Interviewer: The target is a DUF6221 family protein from Streptomyces: MDDLVRWLGEQLDEDERIAKAATPGPWHARDDGVVSDDGVHWPVAYTDARLGSADVVHISEHDPTRLFNEITFKCKLHAWALNSLRREAPDQVEMVIRLIAETYRHRPGYREEWRA

The starting nanobody, numbered sequentially along its chain, is: QVQLVETGGGLVQTGGSLRLSCKASGRTSDIKTMGWFRQAPGKERDFVAKINLVVDLTTYADSVKGRFTISRDNASNMVYLLMNNLKPEDTAVYYCAASEYMLLTRVGVGDFDYWGQGTQVTVSS

Folding the sequences together gives this model.
């Protein structure tokens, strides 16, 4: 449990690092690319015009603004779980932590015994 | 811009206590974590304690666990470090630090965006 909690915190910190290093959101789709509209239109990515606009929509919807919101949500659940481990339902709280951690199972150091 | 001002440092005997205070001012709405570092003579600046202001999660360096307590007052933008059972090895300049990041595990100097000027704590034998 302590190893899982520490490892999950590390993944949330890494997500935050990646999001902060990227061109700030919000991002918007254009015909053949993605731009940032934080008061200046910066190019973020170019896509092959032959592939249509679906990729640019997907990219623009997964910008740093969205990731910060997801990180904040996961941090609040993580903190609630840690505070609640001193209470009556440790198995249910552990399940929440395991479920959050599954969103990072692609990362180095994930242990399959943590699977919920 | 965020400004941090520390107070409460001084000279104290081994076994004594001090409470450090840090006042944050300026654009503080984006600050998510505040903490304390210390730098002994000839040493690097080392992590002491932090508090995540979004979820109230506290983290301490192993060398201070059980002796130091970090807390905050939301209404006044104050963060405190209560230092009990002080030892000569706690002698250092103590710096308040702030970050726009959640910092669930990170405790590096480079993870903090804003710094105070520091306050001296001296623990006599």
């Amino acid at each position: 449990m302590d190893d899982l909690v520490r490892w999950l915190g590390e993944q949330l910190d890494e997500d935050e690092r990646i999001a902060k290093a990227a061109t700030p959101g919000p991002w918007h789709a254009r015909d053949d690319g993605v731009v940032s509209d934080d008061g200046v239109h910066w190019p973020v990515a170019y896509t092959d015009a032959r592939l249509g606009s679906a990729d640019v929509v997907h990219i623009s919807e997964h910008d740093p603004t969205r990731l910060f919101n997801e990180i904040t949500f996961k941090c609040k659940l993580h903190a609630w779980a840690l505070n609640s481990l001193r209470r009556e339902a440790p198995d249910q709280v552990e399940m929440v932590i395991r479920l959050i951690a599954e969103t990072y199972r692609h990362r180095p150091g994930y242990r399959e015994e943590w699977r919920a | 811009q965020v400004q941090l001002v520390e107070t409460g440092g001084g000279l104290v005997q081994t076994g004594g206590s001090l409470r450090l205070s840090c006042k944050a001012s300026g654009r503080t709405s984006d600050i998510k974590t505040m903490g304390w570092f210390r730098q002994a003579p000839g040493k690097e600046r080392d992590f002491v304690a932090k508090i995540n202001l979004v979820v109230d999660l506290t983290t301490y360096a192993d060398s201070v666990k059980g002796r130091f307590t970090i807390s905050r007052d939301n209404a006044s933008n104050m963060v405190y470090l209560l230092m009990n059972n002080l030892k000569p090895e706690d002698t250092a300049v103590y710096y308040c630090a702030a970050s726009e990041y959640m910092l669930l595990t990170r405790v590096g100097v480079g993870d903090f965006d804003y710094w105070g000027q520091g306050t001296q704590v001296t623990v006599s034998s």

Designer: The structures and binding effects are plausible, but all are computed rather than measured.

Interviewer: What does the first trial, Y101W in the nanobody's CDR3, do?

Designer: Predicted affinity stays about the same. Like tyrosine, tryptophan lies against target Glu16 and Lys20, and it also reaches Arg17, while binder Arg106 loses some contact with target Asp13. The larger ring brings no net gain, so the starting design remains the template, our best so far.

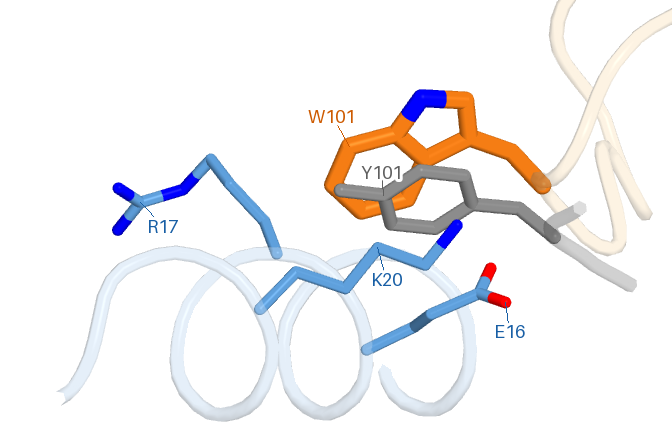
Y101W beside target Glu16, Arg17 and Lys20, with the old side chain gray, the new one orange and target residues blue. Dashes in these pictures mark polar contacts in a single prediction; some don't hold up in repeat predictions, and the text doesn't count them.

Interviewer: And R106Y, further along that loop?

Designer: There is no real change in predicted affinity. Arginine forms a salt bridge with target Glu14 but sits near the positive Arg17. Tyrosine gives up both the attraction and the repulsion, and rests on target Glu10 and Asp13, so the changes may cancel.

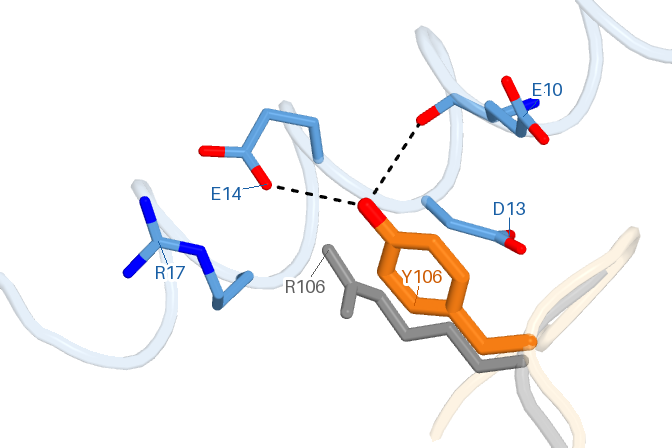
R106Y with target Glu10, Asp13, Glu14 and Arg17.

Interviewer: What about an acid, with L103D?

Designer: Predicted affinity holds level. Leucine only grazes target Asp13 and Glu16. Aspartate makes a backbone hydrogen bond to Glu16, but brings a like charge close to it.

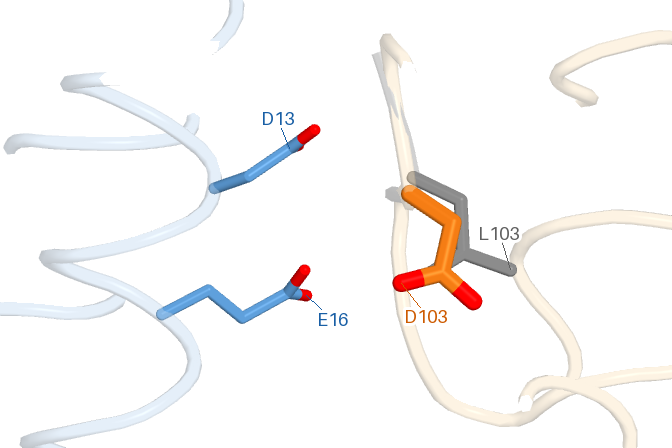
L103D with target Asp13 and Glu16.

Interviewer: And the opposite charge, L103K?

Designer: Again, predicted affinity hardly moves. Lysine makes the same backbone bond but approaches the target's positive Lys20. With both acids and bases nearby, neither charge seems to have an advantage, and Leu103 stays.

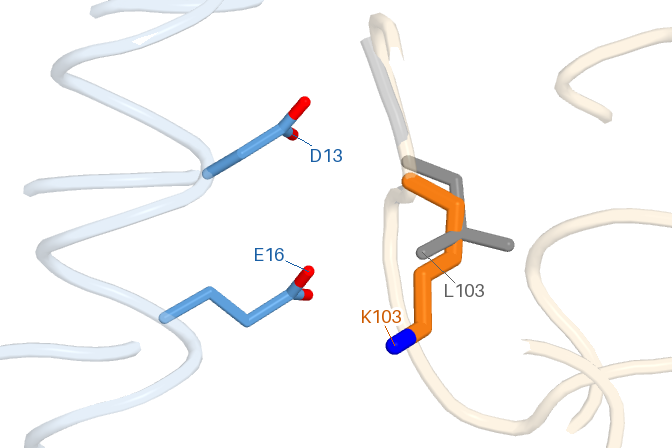
L103K with target Asp13 and Glu16.

Interviewer: How does L104R fare?

Designer: It leaves predicted affinity essentially unchanged. Leucine sits against Gly9, Leu12 and Cys75 on the target's helices, with its backbone bonded to Asp13. Arginine preserves all this, presumably through its long hydrocarbon stem, and adds a hydrogen bond to target His78 without evident benefit.

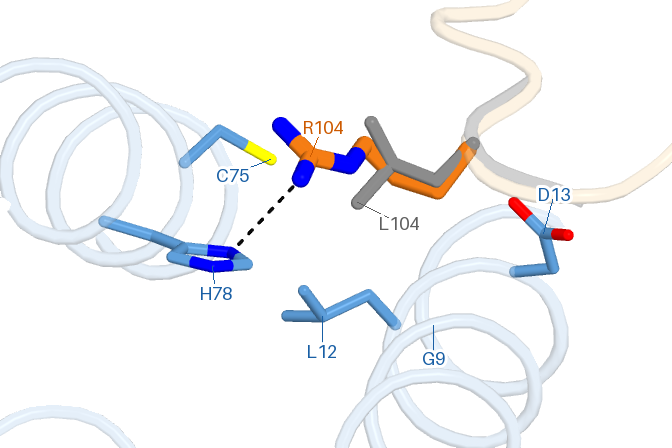
L104R with target Gly9, Leu12, Asp13, Cys75 and His78.

Interviewer: What does L104W do at the same spot?

Designer: Predicted affinity is much as before. Tryptophan covers leucine's patch and extends to target His78 and Ala79. There is room for bulk, but covering more surface is not enough to replace the template.

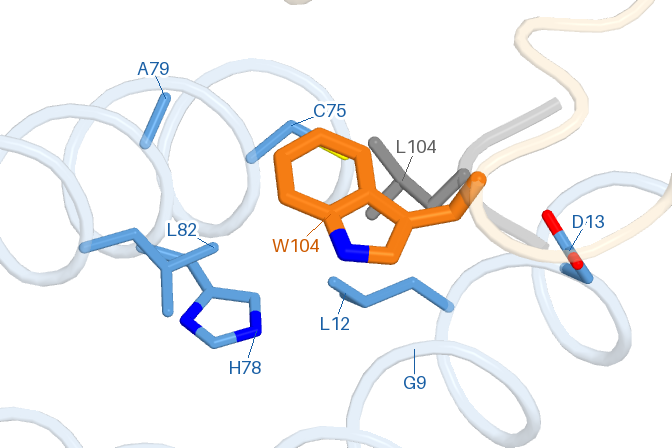
L104W with target Gly9, Leu12, Asp13, Cys75, His78, Ala79 and Leu82.

Interviewer: What happens with Y101M?

Designer: Predicted affinity increases, and this becomes the template. Methionine touches target Glu16 and Lys20 just as tyrosine does, so the contacts alone don't explain the gain. A flexible, nonpolar chain may settle against their hydrocarbon stems better than a rigid ring.

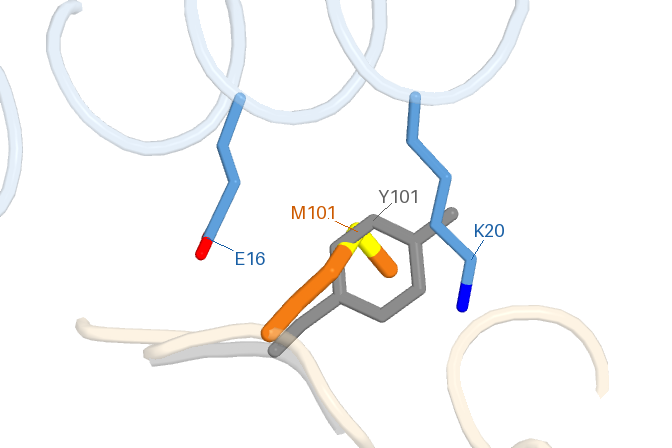
Y101M with target Glu16 and Lys20.

Interviewer: How about V55Y+L104H+T105Y, spanning CDR2 and CDR3?

Designer: Together they decrease predicted affinity. Binder residue 55 trades target Lys76 and Ala79 for Cys75. His104 keeps leucine's partners, while Tyr105 reaches target Arg6 but loses Glu10 and threonine's side-chain bond to Asp13. Neighboring contacts shift too, and no single mutation can be blamed. The template stands.

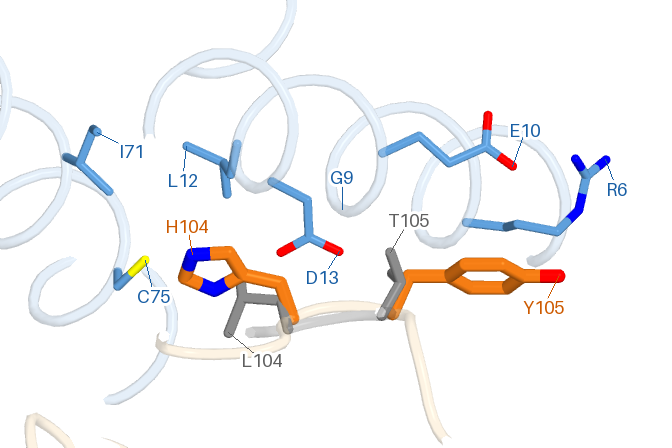
L104H+T105Y with target Arg6, Gly9, Glu10, Leu12, Asp13, Ile71 and Cys75.

Interviewer: What comes of M101H?

Designer: Predicted affinity decreases, so Met101 stays. Histidine keeps methionine's partners and adds a hydrogen bond to target Lys20, but binder Leu103 loses its backbone bond to target Glu16. An exposed hydrogen bond competes with water and may not repay a disturbance to the loop.

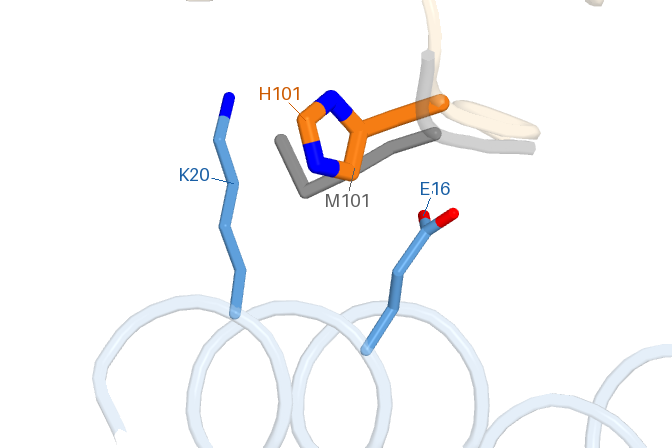
M101H with target Glu16 and Lys20.

Interviewer: And the combination L57Y+M102I+T105L?

Designer: This set increases predicted affinity and becomes the template. In CDR2, Tyr57 reaches target Ala79, where leucine had no stable contact. Ile102 adds target Thr72 to methionine's partners, Glu16 and Cys75. Leu105 gives up threonine's side-chain bond to target Asp13, keeps the backbone bond, and spreads from Gly9 and Glu10 to Arg6. Broader packing may be the reason, though the credit can't be divided.

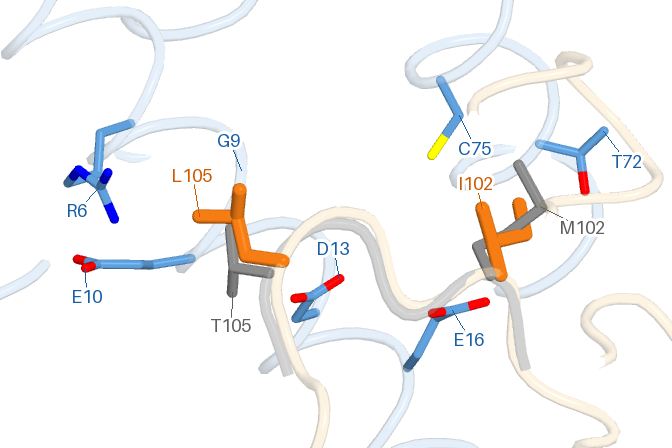
M102I+T105L with target Arg6, Gly9, Glu10, Asp13, Glu16, Thr72 and Cys75.

Interviewer: What does trimming a side chain with L103A do?

Designer: Predicted affinity decreases sharply, and the template keeps leucine. Alanine retains the backbone bond to target Glu16, and the only loss is a hydrogen bond from binder Arg106 to the target's Asp13 backbone. That hardly explains so large a drop. Since aspartate and lysine are tolerated in the starting design, the loop may need something bigger than alanine here to hold its shape.

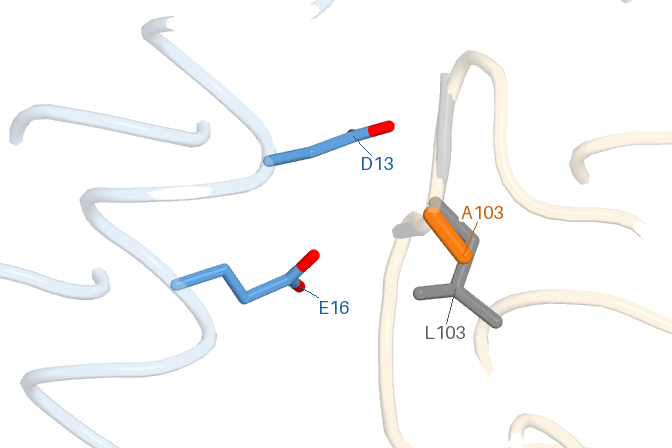
L103A with target Asp13 and Glu16.

Interviewer: What about L104F?

Designer: Predicted affinity increases, making this the template. Leucine here touches target Leu12 and Cys75, and phenylalanine adds Gly9, Glu16 and Ile71 while keeping the backbone bond to Asp13. Its nonpolar ring seems to fit toward Ile71, whereas the larger tryptophan extends toward His78.

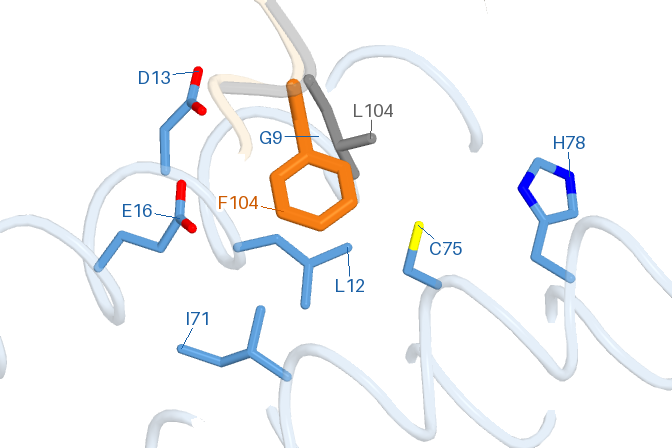
L104F with target Gly9, Leu12, Asp13, Glu16, Ile71, Cys75 and His78.

Interviewer: How does R106I turn out?

Designer: It brings a large decrease in predicted affinity, so Arg106 stays. Arginine bridges to target Glu14 and lies along Asp13 and Arg17. With isoleucine, the complex can't be modelled reliably, so there are no new contacts to compare. Tyrosine manages earlier without the salt bridge, which suggests that a short, branched, wholly nonpolar side chain may be the problem on this charged patch.

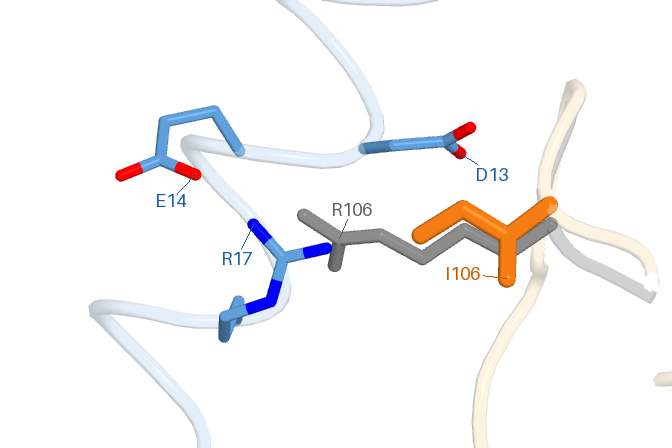
R106I with target Asp13, Glu14 and Arg17.

Interviewer: And E100T, earlier in CDR3?

Designer: Predicted affinity is about even with the template, which is retained. Glutamate's salt bridge to target Lys20 becomes a hydrogen bond from threonine, so a neutral polar partner appears sufficient.

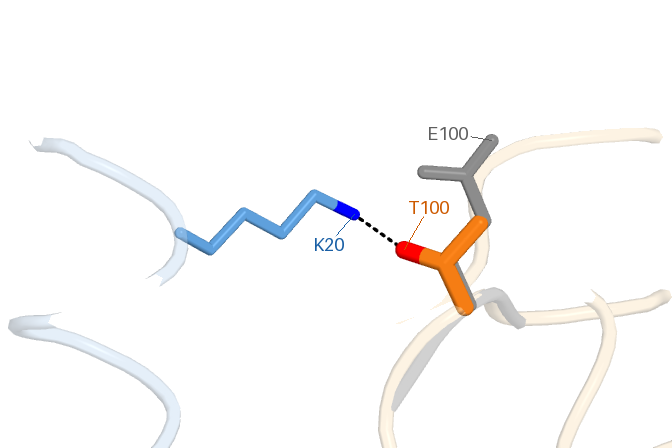
E100T with target Lys20.

Interviewer: What is the effect of I102S?

Designer: Predicted affinity decreases steeply, and isoleucine is kept. Serine adds a hydrogen bond to target Glu16 but loses the packing against Glu16 and Cys75. Binder Val54, Glu100 and Phe104 also lose their respective contacts with target Cys75, Lys20 and Ile71. Nonpolar bulk here probably braces the surrounding interface.

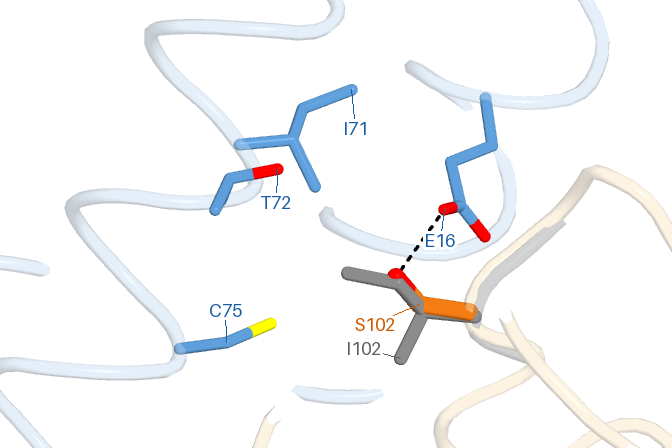
I102S with target Glu16, Ile71, Thr72 and Cys75.

Interviewer: What does adding a hydroxyl with F104Y do?

Designer: It decreases predicted affinity, so Phe104 remains. Tyrosine hydrogen-bonds to target His78 but leaves Glu16 and Ile71. The hydroxyl may draw the ring out of its best position, and arginine's bond to His78 brings no gain either.

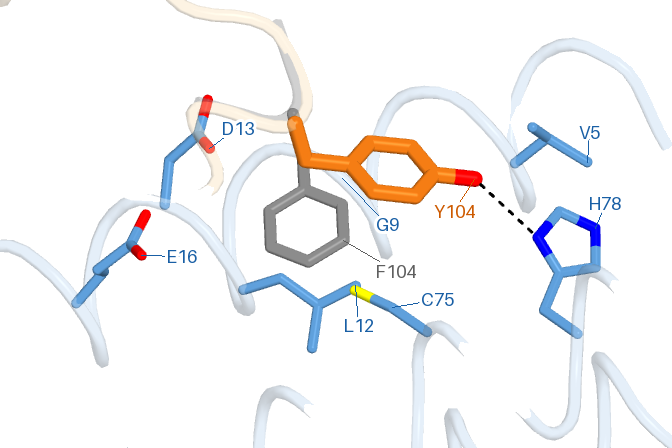
F104Y with target Val5, Gly9, Leu12, Asp13, Glu16, Cys75 and His78.

Interviewer: And shortening an acid, with E100D?

Designer: Predicted affinity decreases, and the template keeps glutamate. Aspartate still pairs with target Lys20, but binder Asp113 loses its own bridge to that lysine, and binder Phe104 shifts from target Ile71 to His78. Threonine is short and tolerated, so length alone is an unlikely cause. Holding a charge on a shorter arm may rearrange the loop.

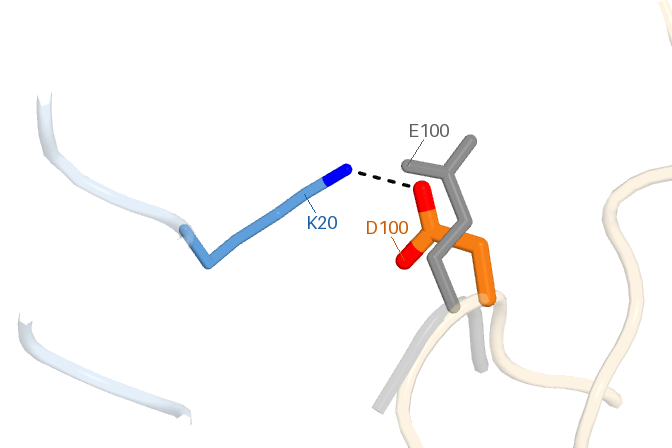
E100D with target Lys20.

Interviewer: What about E100W+L105Y+D113E?

Designer: A large decrease in predicted affinity follows, and the set is dropped. It alters both binder acids that pair with target Lys20, along with the leucine lying on target Arg6, Gly9 and Glu10. No dependable structure emerges, so neither the new contacts nor the responsible mutation can be identified.

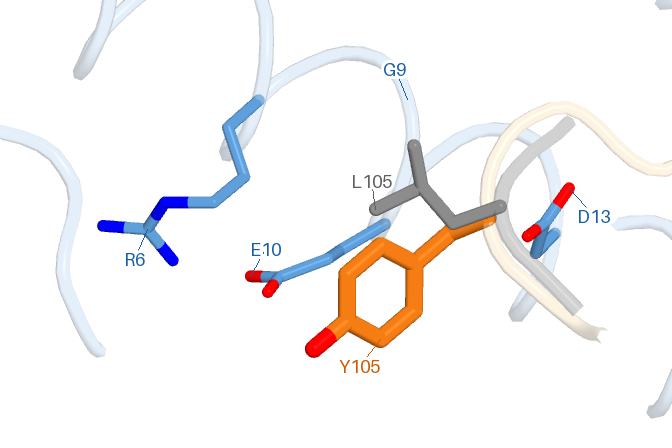
L105Y with target Arg6, Gly9, Glu10 and Asp13.

Interviewer: Which design is best overall?

Designer: The one carrying L57Y+Y101M+M102I+L104F+T105L. Its predicted affinity is far above the start's, with moderate confidence in the modelled interface. Its sequence is: QVQLVETGGGLVQTGGSLRLSCKASGRTSDIKTMGWFRQAPGKERDFVAKINLVVDYTTYADSVKGRFTISRDNASNMVYLLMNNLKPEDTAVYYCAASEMILFLRVGVGDFDYWGQGTQVTVSS

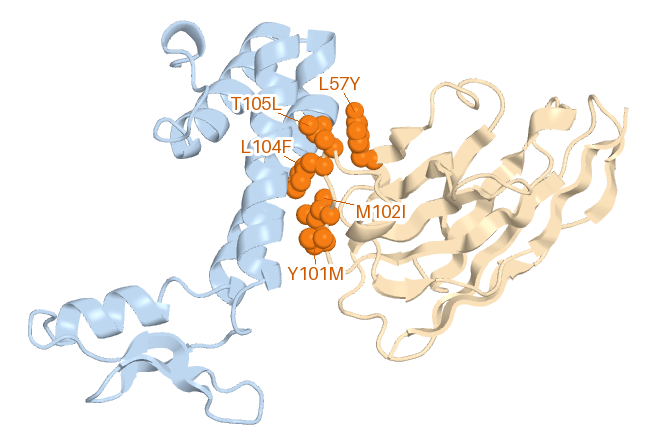
The final complex, with the target pale blue, the binder pale orange and side chains that differ from the start as orange spheres.

Interviewer: So what does this target want from a binder?

Designer: The predictions favor a CDR3 whose backbone bonds to target Asp13 and Glu16, with nonpolar side chains fitted against the helices. That means phenylalanine at binder position 104, over target Leu12, Ile71 and Cys75, a hydrophobe such as isoleucine at 102, and flexible methionine at 101. Leucine suits 105, though its gain comes only in combination, as does that of Tyr57, whose contact does not persist in the final model. In CDR2, Val54 and Val55 cover target Cys75 and Lys76.

Around that core, the predictions favor polar partners: binder Glu100 and Asp113 for target Lys20, with threonine acceptable at 100, and binder Arg106 for target Glu14. They argue against serine at 102, alanine at 103, isoleucine at 106 and aspartate at 100, and against histidine at 101 or tyrosine at 104, where an extra hydrogen bond comes at the expense of existing contacts.